# Side-chain changes in a minibinder against a fibronectin type-III domain-containing protein

The target was a fibronectin type-III domain-containing protein from Desulfosarcina, and the sequence used may represent one domain of it. The site spanned several β-strands, neighboring loops and a short helix.

Target sequence: MPPKAAPLPAVALTYRLDGASVQLQWEMASDLSNKQARQATFTIYRSRRDLSEGACDDCPLVFEKVTTQPFVQTGGNRFSSVETLDSGYGYAFKVRLEIRGQAGADSNTVRFEYPFVGQSSDKETP

Starting design, a helical minibinder of 94 residues: GRLDGAERSLEAIEEELIELSRKGKITAREAKRVGEKMLATMAEIMEKVDELSDEEYEFAQGIMAMMVVMHFASFNGENLDRRFMRRLRRRFLQ

A model of the two together, with the target as the first chain:
């Protein structure tokens, strides 16, 4: 969904896999005012798809909220969240900045597959 | 004051992370659990944010900033000892 009006800073999302976890990191292009910061939150959205159902490049991503956290000035405008991964899924994540409940622009979407077997949360070996 | 509970929560989380780090590498499950406690504390702060004076707000921001940095560090193999926590307190809580 495109952003409505874009006075809010852009949010850039990257990721790194670390064992059976994904470390999500995002940065804001500019600071928020003190008033905006007091009412700002990030919401992390996840979509996943069982890889046993085959790849589907044309299937719509269905996102669910997995984490909400307040915006916090740390001096570097960098933020993170960590999610545990289950094997056998394709994953997509995005982050949305909201102020006073008004949705801002979504970050880019990061996508990756986690097919691995033998990680701590895996159930089955082929 | 209004932030005494949040400050106690921060202290408890600091001690938990110090202990976990001392035992060895913090597991993903442990770091995720600590992150949940941090987010709960931040939510409680944000519920009262409109009632905070500017001075109280700055202190609340310091508490939350320290939590954000501690969360990131817990996944990166940092030595989360008392020296690390003192550096963060100097940076964010003066």
């Amino acid at each position: 969904m495109p952003p409505k009006a874009a006075p809010l800073p852009a949010v850039a999302l990257t990721y790194r896999l670390d064992g059976a976890s994904v470390q999500l990191q995002w940065e804001m292009a500019s600071d928020l005012s003190n008033k905006q910061a007091r009412q700002a939150t990030f919401t992390i959205y996840r979509s996943r798809r069982d890889l046993s159902e085959g790849a589907c490049d044309d299937c719509p991503l269905v996102f669910e909220k997995v984490t909400t956290q307040p915006f916090v000035q740390t001096g570097g405008n960098r933020f993170s969240s960590v999610e545990t991964l289950d094997s056998g899924y394709g994953y997509a994540f995005k982050v949305r900045l909201e102020i006073r409940g008004q949705a801002g622009a979504d970050s880019n979407t990061v996508r990756f597959e986690y097919p691995f077997v033998g990680q701590s949360s895996d159930k089955e070996t082929p | 004051g209004r932030l005494d509970g949040a400050e106690r929560s921060l202290e408890a989380i600091e001690e938990e992370l110090i202990e976990l780090s001392r035992k060895g590498k913090i597991t993903a499950r442990e770091a995720k659990r600590v992150g949940e406690k941090m987010l709960a504390t931040m939510a409680e702060i944000m519920e009262k944010v409109d009632e905070l004076s500017d001075e109280e707000y700055e202190f609340a921001q310091g508490i939350m900033a320290m939590m954000v940095v501690m969360h990131f560090a817990s996944f990166n193999g940092e030595n989360l000892d008392r020296r690390f926590m003192r550096r963060l307190r100097r940076r964010f809580l003066q």

Each variant was made from the best design so far and compared with it. All structures and effects described here are computational predictions, untested by experiment.

## Ala65→Asp

Ala65→Asp, in binder helix 3, was predicted to destabilize the complex greatly. The alanine had rested against target Thr74, and with aspartate no reliable binding arrangement emerged. A carboxylate in this close contact would probably lose water without gaining a compensating charge.

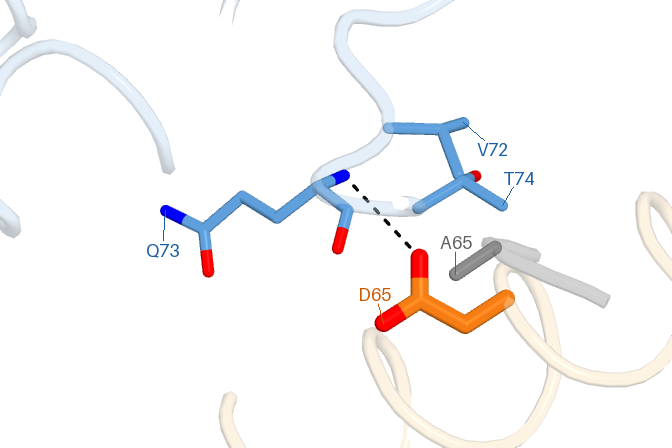
Ala65→Asp beside target Val72, Gln73 and Thr74, with the old side chain gray, the new one orange and target residues blue. Throughout, dashed lines are the polar contacts of just the one model drawn; the text follows the consensus of the predictions, so the two can differ.

## Val49→Glu/His71→Ser

The predicted effect of Val49→Glu/His71→Ser was strongly negative. Binder Val49, in helix 2, had grazed target Arg38, while His71, in helix 3, had lain against target Ser81. The variant could not be placed dependably on the target, and the two changes' contributions could not be separated.

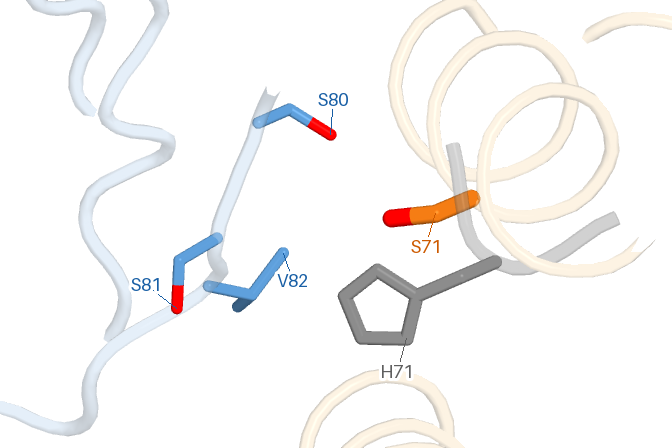
His71→Ser with target Ser80, Ser81 and Val82.

## Leu39→Glu/Asp54→Leu/Ala65→Ile

Leu39→Glu/Asp54→Leu/Ala65→Ile was predicted to destabilize the complex severely. Binder Leu39 had contacted target Gln69, Asp54 had formed a salt bridge with target Arg38, and Ala65 had met target Thr74. Added charge, a lost ion pair or crowding by isoleucine could each explain why no well-defined complex remained.

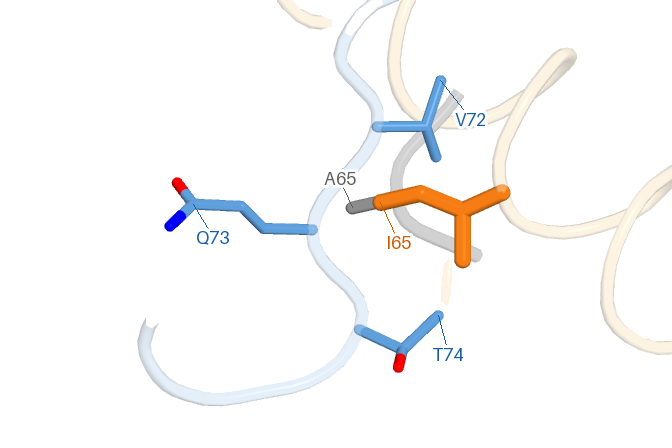
Ala65→Ile with target Val72, Gln73 and Thr74.

## Lys32→Pro

Lys32→Pro, in helix 2, had an essentially neutral predicted effect and was not kept. Lysine had only brushed target Val82 and Thr84, and proline retained the light contact with Thr84. Elsewhere, binder Leu39 reached target Thr67, Gln61 hydrogen-bonded to the backbone of target Phe71, and Phe72 exchanged target Gln25 for Gln23. These adjustments may have offset proline's usual cost in a helix.

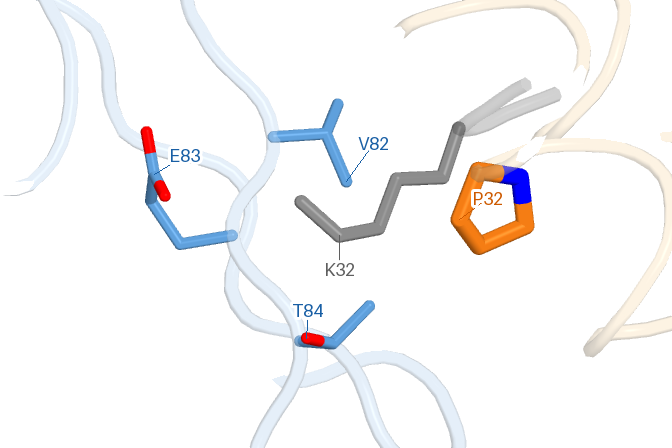
Lys32→Pro near target Val82, Glu83 and Thr84.

## Tyr57→Asp

For Tyr57→Asp, in helix 3, the predicted effect was strongly negative. Tyrosine had leaned on target Arg38. Aspartate stayed in contact and formed a salt bridge with it, but binder Asp54 lost its own bridge to that arginine. The change apparently relocated an existing ion pair at the price of a broad aromatic surface.

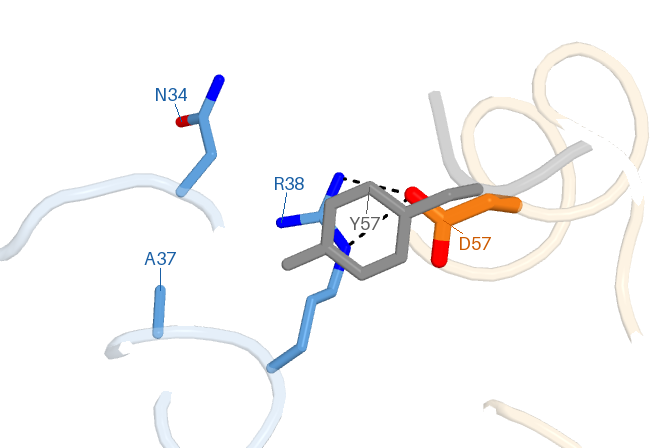
Tyr57→Asp with target Asn34, Ala37 and Arg38.

## Tyr57→Arg

Tyr57→Arg was predicted to destabilize the complex greatly, leaving its geometry uncertain. Arginine would put a positive charge beside target Arg38. Because both charges fared poorly here, the tyrosine ring's fit against the target arginine probably mattered more than charge pairing.

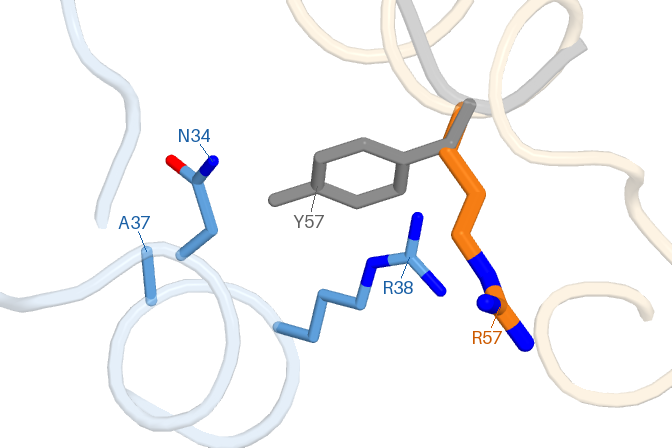
Tyr57→Arg, overlaid on the earlier design's pose, with target Asn34, Ala37 and Arg38.

## Met64→Lys/Phe92→Tyr

Met64→Lys/Phe92→Tyr had a large negative predicted effect. Binder Met64, in helix 3, had covered target Val72, and Phe92, in helix 4, had adjoined target Thr74. No credible docking resulted. Both changes added polarity at this target loop, and a lysine charge against valine was a plausible cause, although it was not tried alone.

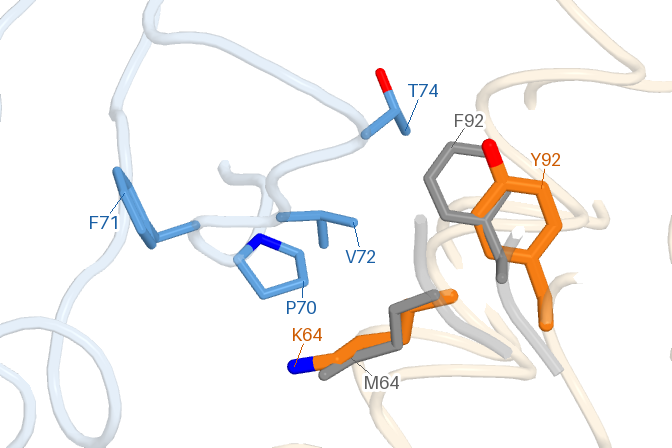
Met64→Lys/Phe92→Tyr with target Pro70, Phe71, Val72 and Thr74.

## Met42→Leu/Asp54→Met/Ala65→Ser

A large destabilization was predicted for Met42→Leu/Asp54→Met/Ala65→Ser. The original residues had engaged target Pro70, Arg38 and Thr74, respectively, whereas the variant had no dependable placement. Methionine could not preserve the aspartate's salt bridge, but the branched leucine or polar serine may also have contributed.

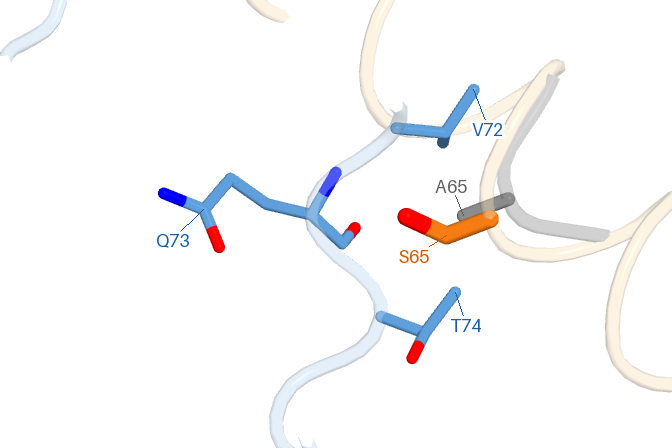
Ala65→Ser, overlaid on the earlier design's pose, with target Val72, Gln73 and Thr74.

## Gln61→Tyr/Ala65→Leu/Phe72→Ser

The predicted effect of Gln61→Tyr/Ala65→Leu/Phe72→Ser, all in helix 3, was negative. Where glutamine had skimmed the target loop, tyrosine met target Val72 and hydrogen-bonded to the backbone of target Gln73. Leucine touched target Val72 as well as Thr74, but serine gave up phenylalanine's contacts with target Gln25 and Ser80.

The binder shifted, gaining contacts along helix 2 while its Arg91 and Phe92 left target Thr74. The local gains seemingly did not repay these losses.

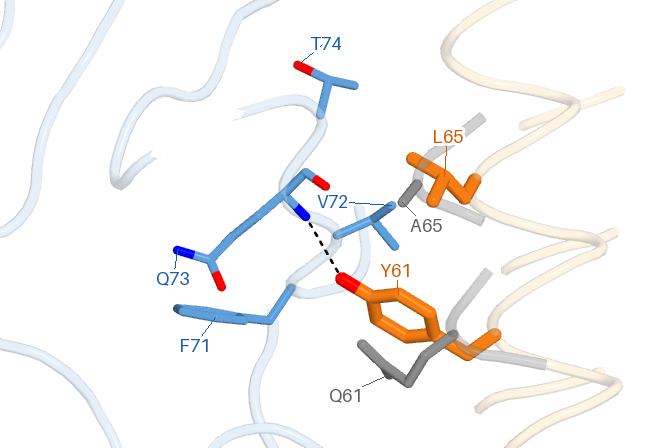
Gln61→Tyr/Ala65→Leu with target Phe71, Val72, Gln73 and Thr74.

## Val49→Trp

Val49→Trp was predicted to destabilize the complex strongly. Valine had made only glancing contact with target Arg38, whereas tryptophan reached target Pro70. Binder Lys32 settled against target Thr84, but Met42 lost target Pro70 and Leu39 lost target Gln69. The bulky indole appeared to displace existing helix 2 packing.

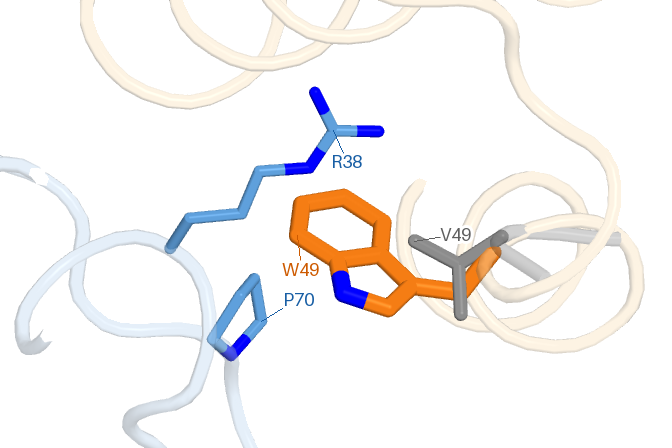
Val49→Trp with target Arg38 and Pro70, the old binder overlaid on the new pose.

## Tyr57→Asp/Phe72→Gln/Phe92→Thr

Tyr57→Asp/Phe72→Gln/Phe92→Thr had a negative predicted effect. Aspartate again took over binder Asp54's salt bridge with target Arg38. Glutamine lost target Gln25 and scarcely reached Ser80, and threonine lost steady contact with target Thr74. The penalty was smaller than for Tyr57→Asp alone, which the contacts did not explain.

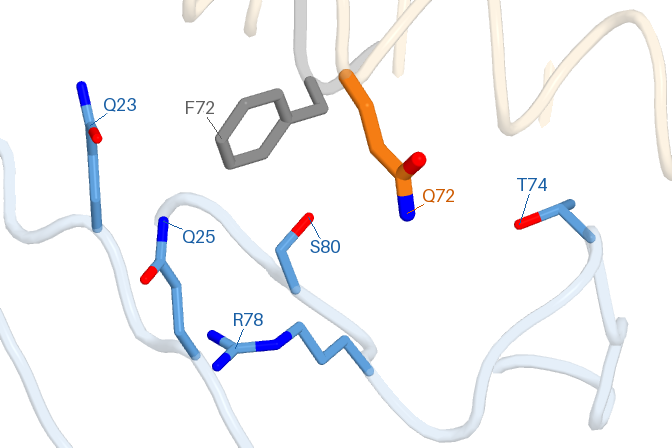
Phe72→Gln with target Gln23, Gln25, Thr74, Arg78 and Ser80.

## Gln61→Val/Val68→Ile/His71→Leu

Gln61→Val/Val68→Ile/His71→Leu was predicted to destabilize the complex severely. Binder Gln61 had lightly touched the target loop, Val68 had sat against target Val72 and Thr74, and His71 had met target Ser81. No reliable arrangement was found, suggesting that a more hydrophobic helix 3 was no substitute for shape or polar complementarity.

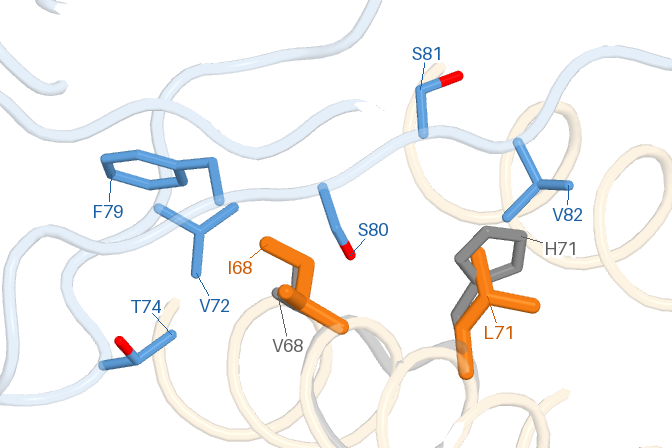
Val68→Ile/His71→Leu, overlaid on the earlier design's pose, with target residues including Val72, Thr74, Ser81 and Val82.

## Gly35→Lys/Phe59→Arg

The predicted effect of Gly35→Lys/Phe59→Arg was positive, and this variant became the best design so far. Glycine, in helix 2, had made no lasting target contact. Lysine hydrogen-bonded to target Ser81 and the backbone of Val82, and formed a salt bridge with target Glu83. Binder Leu39 also gained target Thr67, and Gln61 bonded to the backbone of target Phe71, while Phe72 lost target Gln25.

Binder position 59 had no steady target contact before or after. The long, hydrogen-bond-donating lysine was therefore the likelier contributor, although neither change was isolated.

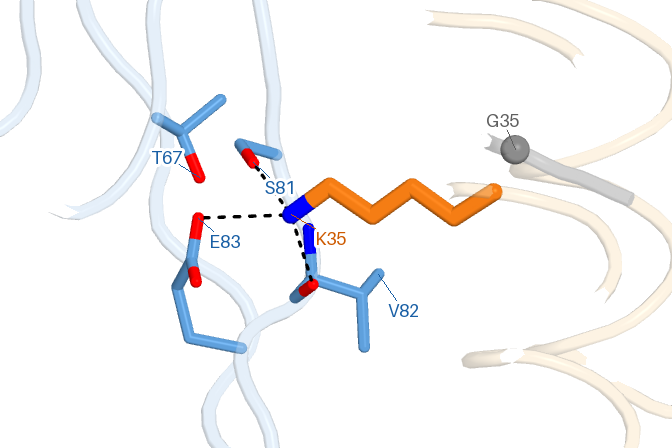
Gly35→Lys with target Thr67, Ser81, Val82 and Glu83.

## Leu52→Arg/Tyr57→Thr/Phe75→Tyr

Leu52→Arg/Tyr57→Thr/Phe75→Tyr had a strongly negative predicted effect and was discarded. The backbone of binder loop residue Leu52 and the ring of Tyr57 had both held target Arg38, while Phe75 had covered target Val82. The variant's placement was unresolved. Loss of the tyrosine ring fitted the earlier results at binder position 57, but the new charge or the hydroxyl at position 75 could also have mattered.

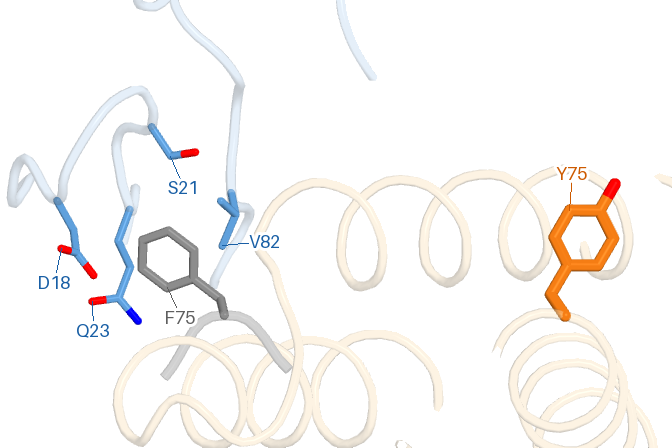
Phe75→Tyr, overlaid on the earlier design's pose, with target Asp18, Ser21, Gln23 and Val82.

## Thr27→Ser/Lys32→Gln/His71→Glu

Thr27→Ser/Lys32→Gln/His71→Glu was predicted to stabilize the complex, and all three changes were carried forward. Binder loop position 27 remained without a steady contact, and position 32 still just brushed target Thr84. Histidine had by now only grazed target Val82, whereas glutamate hydrogen-bonded to its backbone. A carboxylate suits an exposed backbone amide on a strand, so this bond may explain the gain, though the changes were only assessed together.

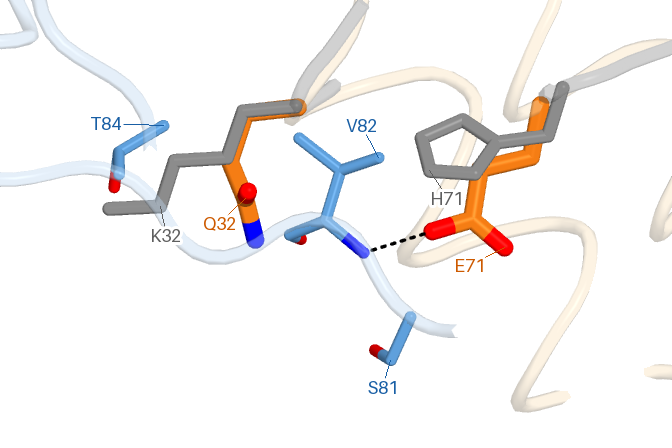
His71→Glu/Lys32→Gln with target Ser81, Val82 and Thr84.

## Phe72→Glu

Phe72→Glu had a positive predicted effect and was retained. Phenylalanine had lain across target Gln23, Ser80 and Val82. Glutamate kept contact with Ser80 and added a hydrogen bond to it, probably a better match for this largely polar patch.

Binder Glu71 also nestled against target Ser81 and Val82, and Ala28 reached target Ala20. The gain came despite binder Lys35 losing its salt bridge with target Glu83, Phe75 leaving target Thr84, and Asn76 losing a hydrogen bond to target Gln23.

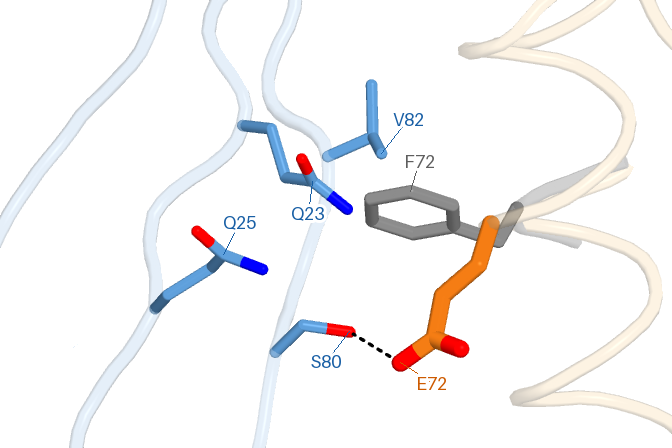
Phe72→Glu with target Gln23, Gln25, Ser80 and Val82.

## Gln32→Asn/Met42→Leu/Phe75→Lys

Gln32→Asn/Met42→Leu/Phe75→Lys was predicted to destabilize the complex greatly. The shorter asparagine loosened glutamine's contact with target Thr84, while leucine preserved contact with target Pro70. Phenylalanine had spanned target Arg16, Asp18, Ser21, Val22, Gln23 and Val82, of which lysine kept only Val82. Binder Ala28 also left target Ala20, and Glu71 lost target Ser81 and its backbone bond to Val82. Removing the ring seemed the likeliest cause, but that change was not isolated.

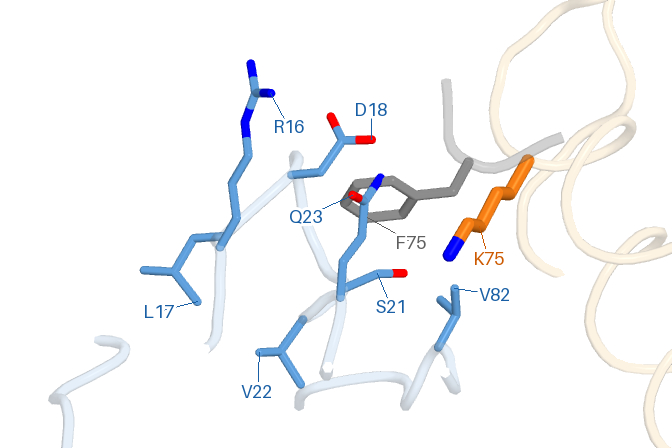
Phe75→Lys with target residues including Arg16, Asp18, Ser21, Gln23 and Val82.

## The final design

The best design overall carried Thr27→Ser/Lys32→Gln/Gly35→Lys/Phe59→Arg/His71→Glu/Phe72→Glu. Relative to the start, their combined predicted effect was strongly positive, and the interface was modelled with confidence.

Final sequence: GRLDGAERSLEAIEEELIELSRKGKISAREAQRVKEKMLATMAEIMEKVDELSDEEYERAQGIMAMMVVMEEASFNGENLDRRFMRRLRRRFLQ

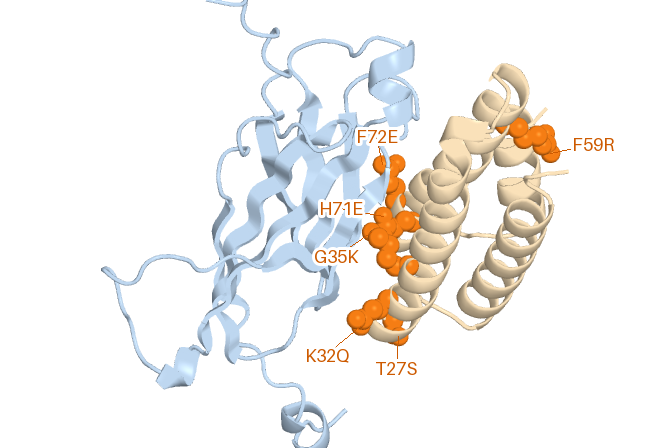
The whole final complex, with the target pale blue, the binder pale orange and side chains that differ from the start as orange spheres.

## What this target wants from a binder

Along the target strand from Ser80 to Val82, the predictions favor long polar side chains that form hydrogen bonds: lysine at binder position 35 and glutamate at 71 and 72, with only the last supported by a single change. Beside them, they favor keeping binder Phe75, whose ring spread from target Val82 to the strands around Asp18 and Gln23.

Over target Pro70, Val72 and Thr74, the predictions favor the nonpolar surface of binder Met42, Met46, Met64, Val68 and Phe92, with a small alanine at 65 and hydrogen bonds from binder Gln61 and Arg91 to the target backbone. At target Arg38, they favor an aromatic ring from binder Tyr57 together with a salt bridge from Asp54.

The clearest changes to avoid are aspartate at binder position 65, a charged replacement for Tyr57 and tryptophan at 49. Lysine at 64 or 75 is also suspect, though seen only in combinations. Overall, the predictions favor adding hydrogen bonds along the strand while preserving the packing at the target's loop and Arg38.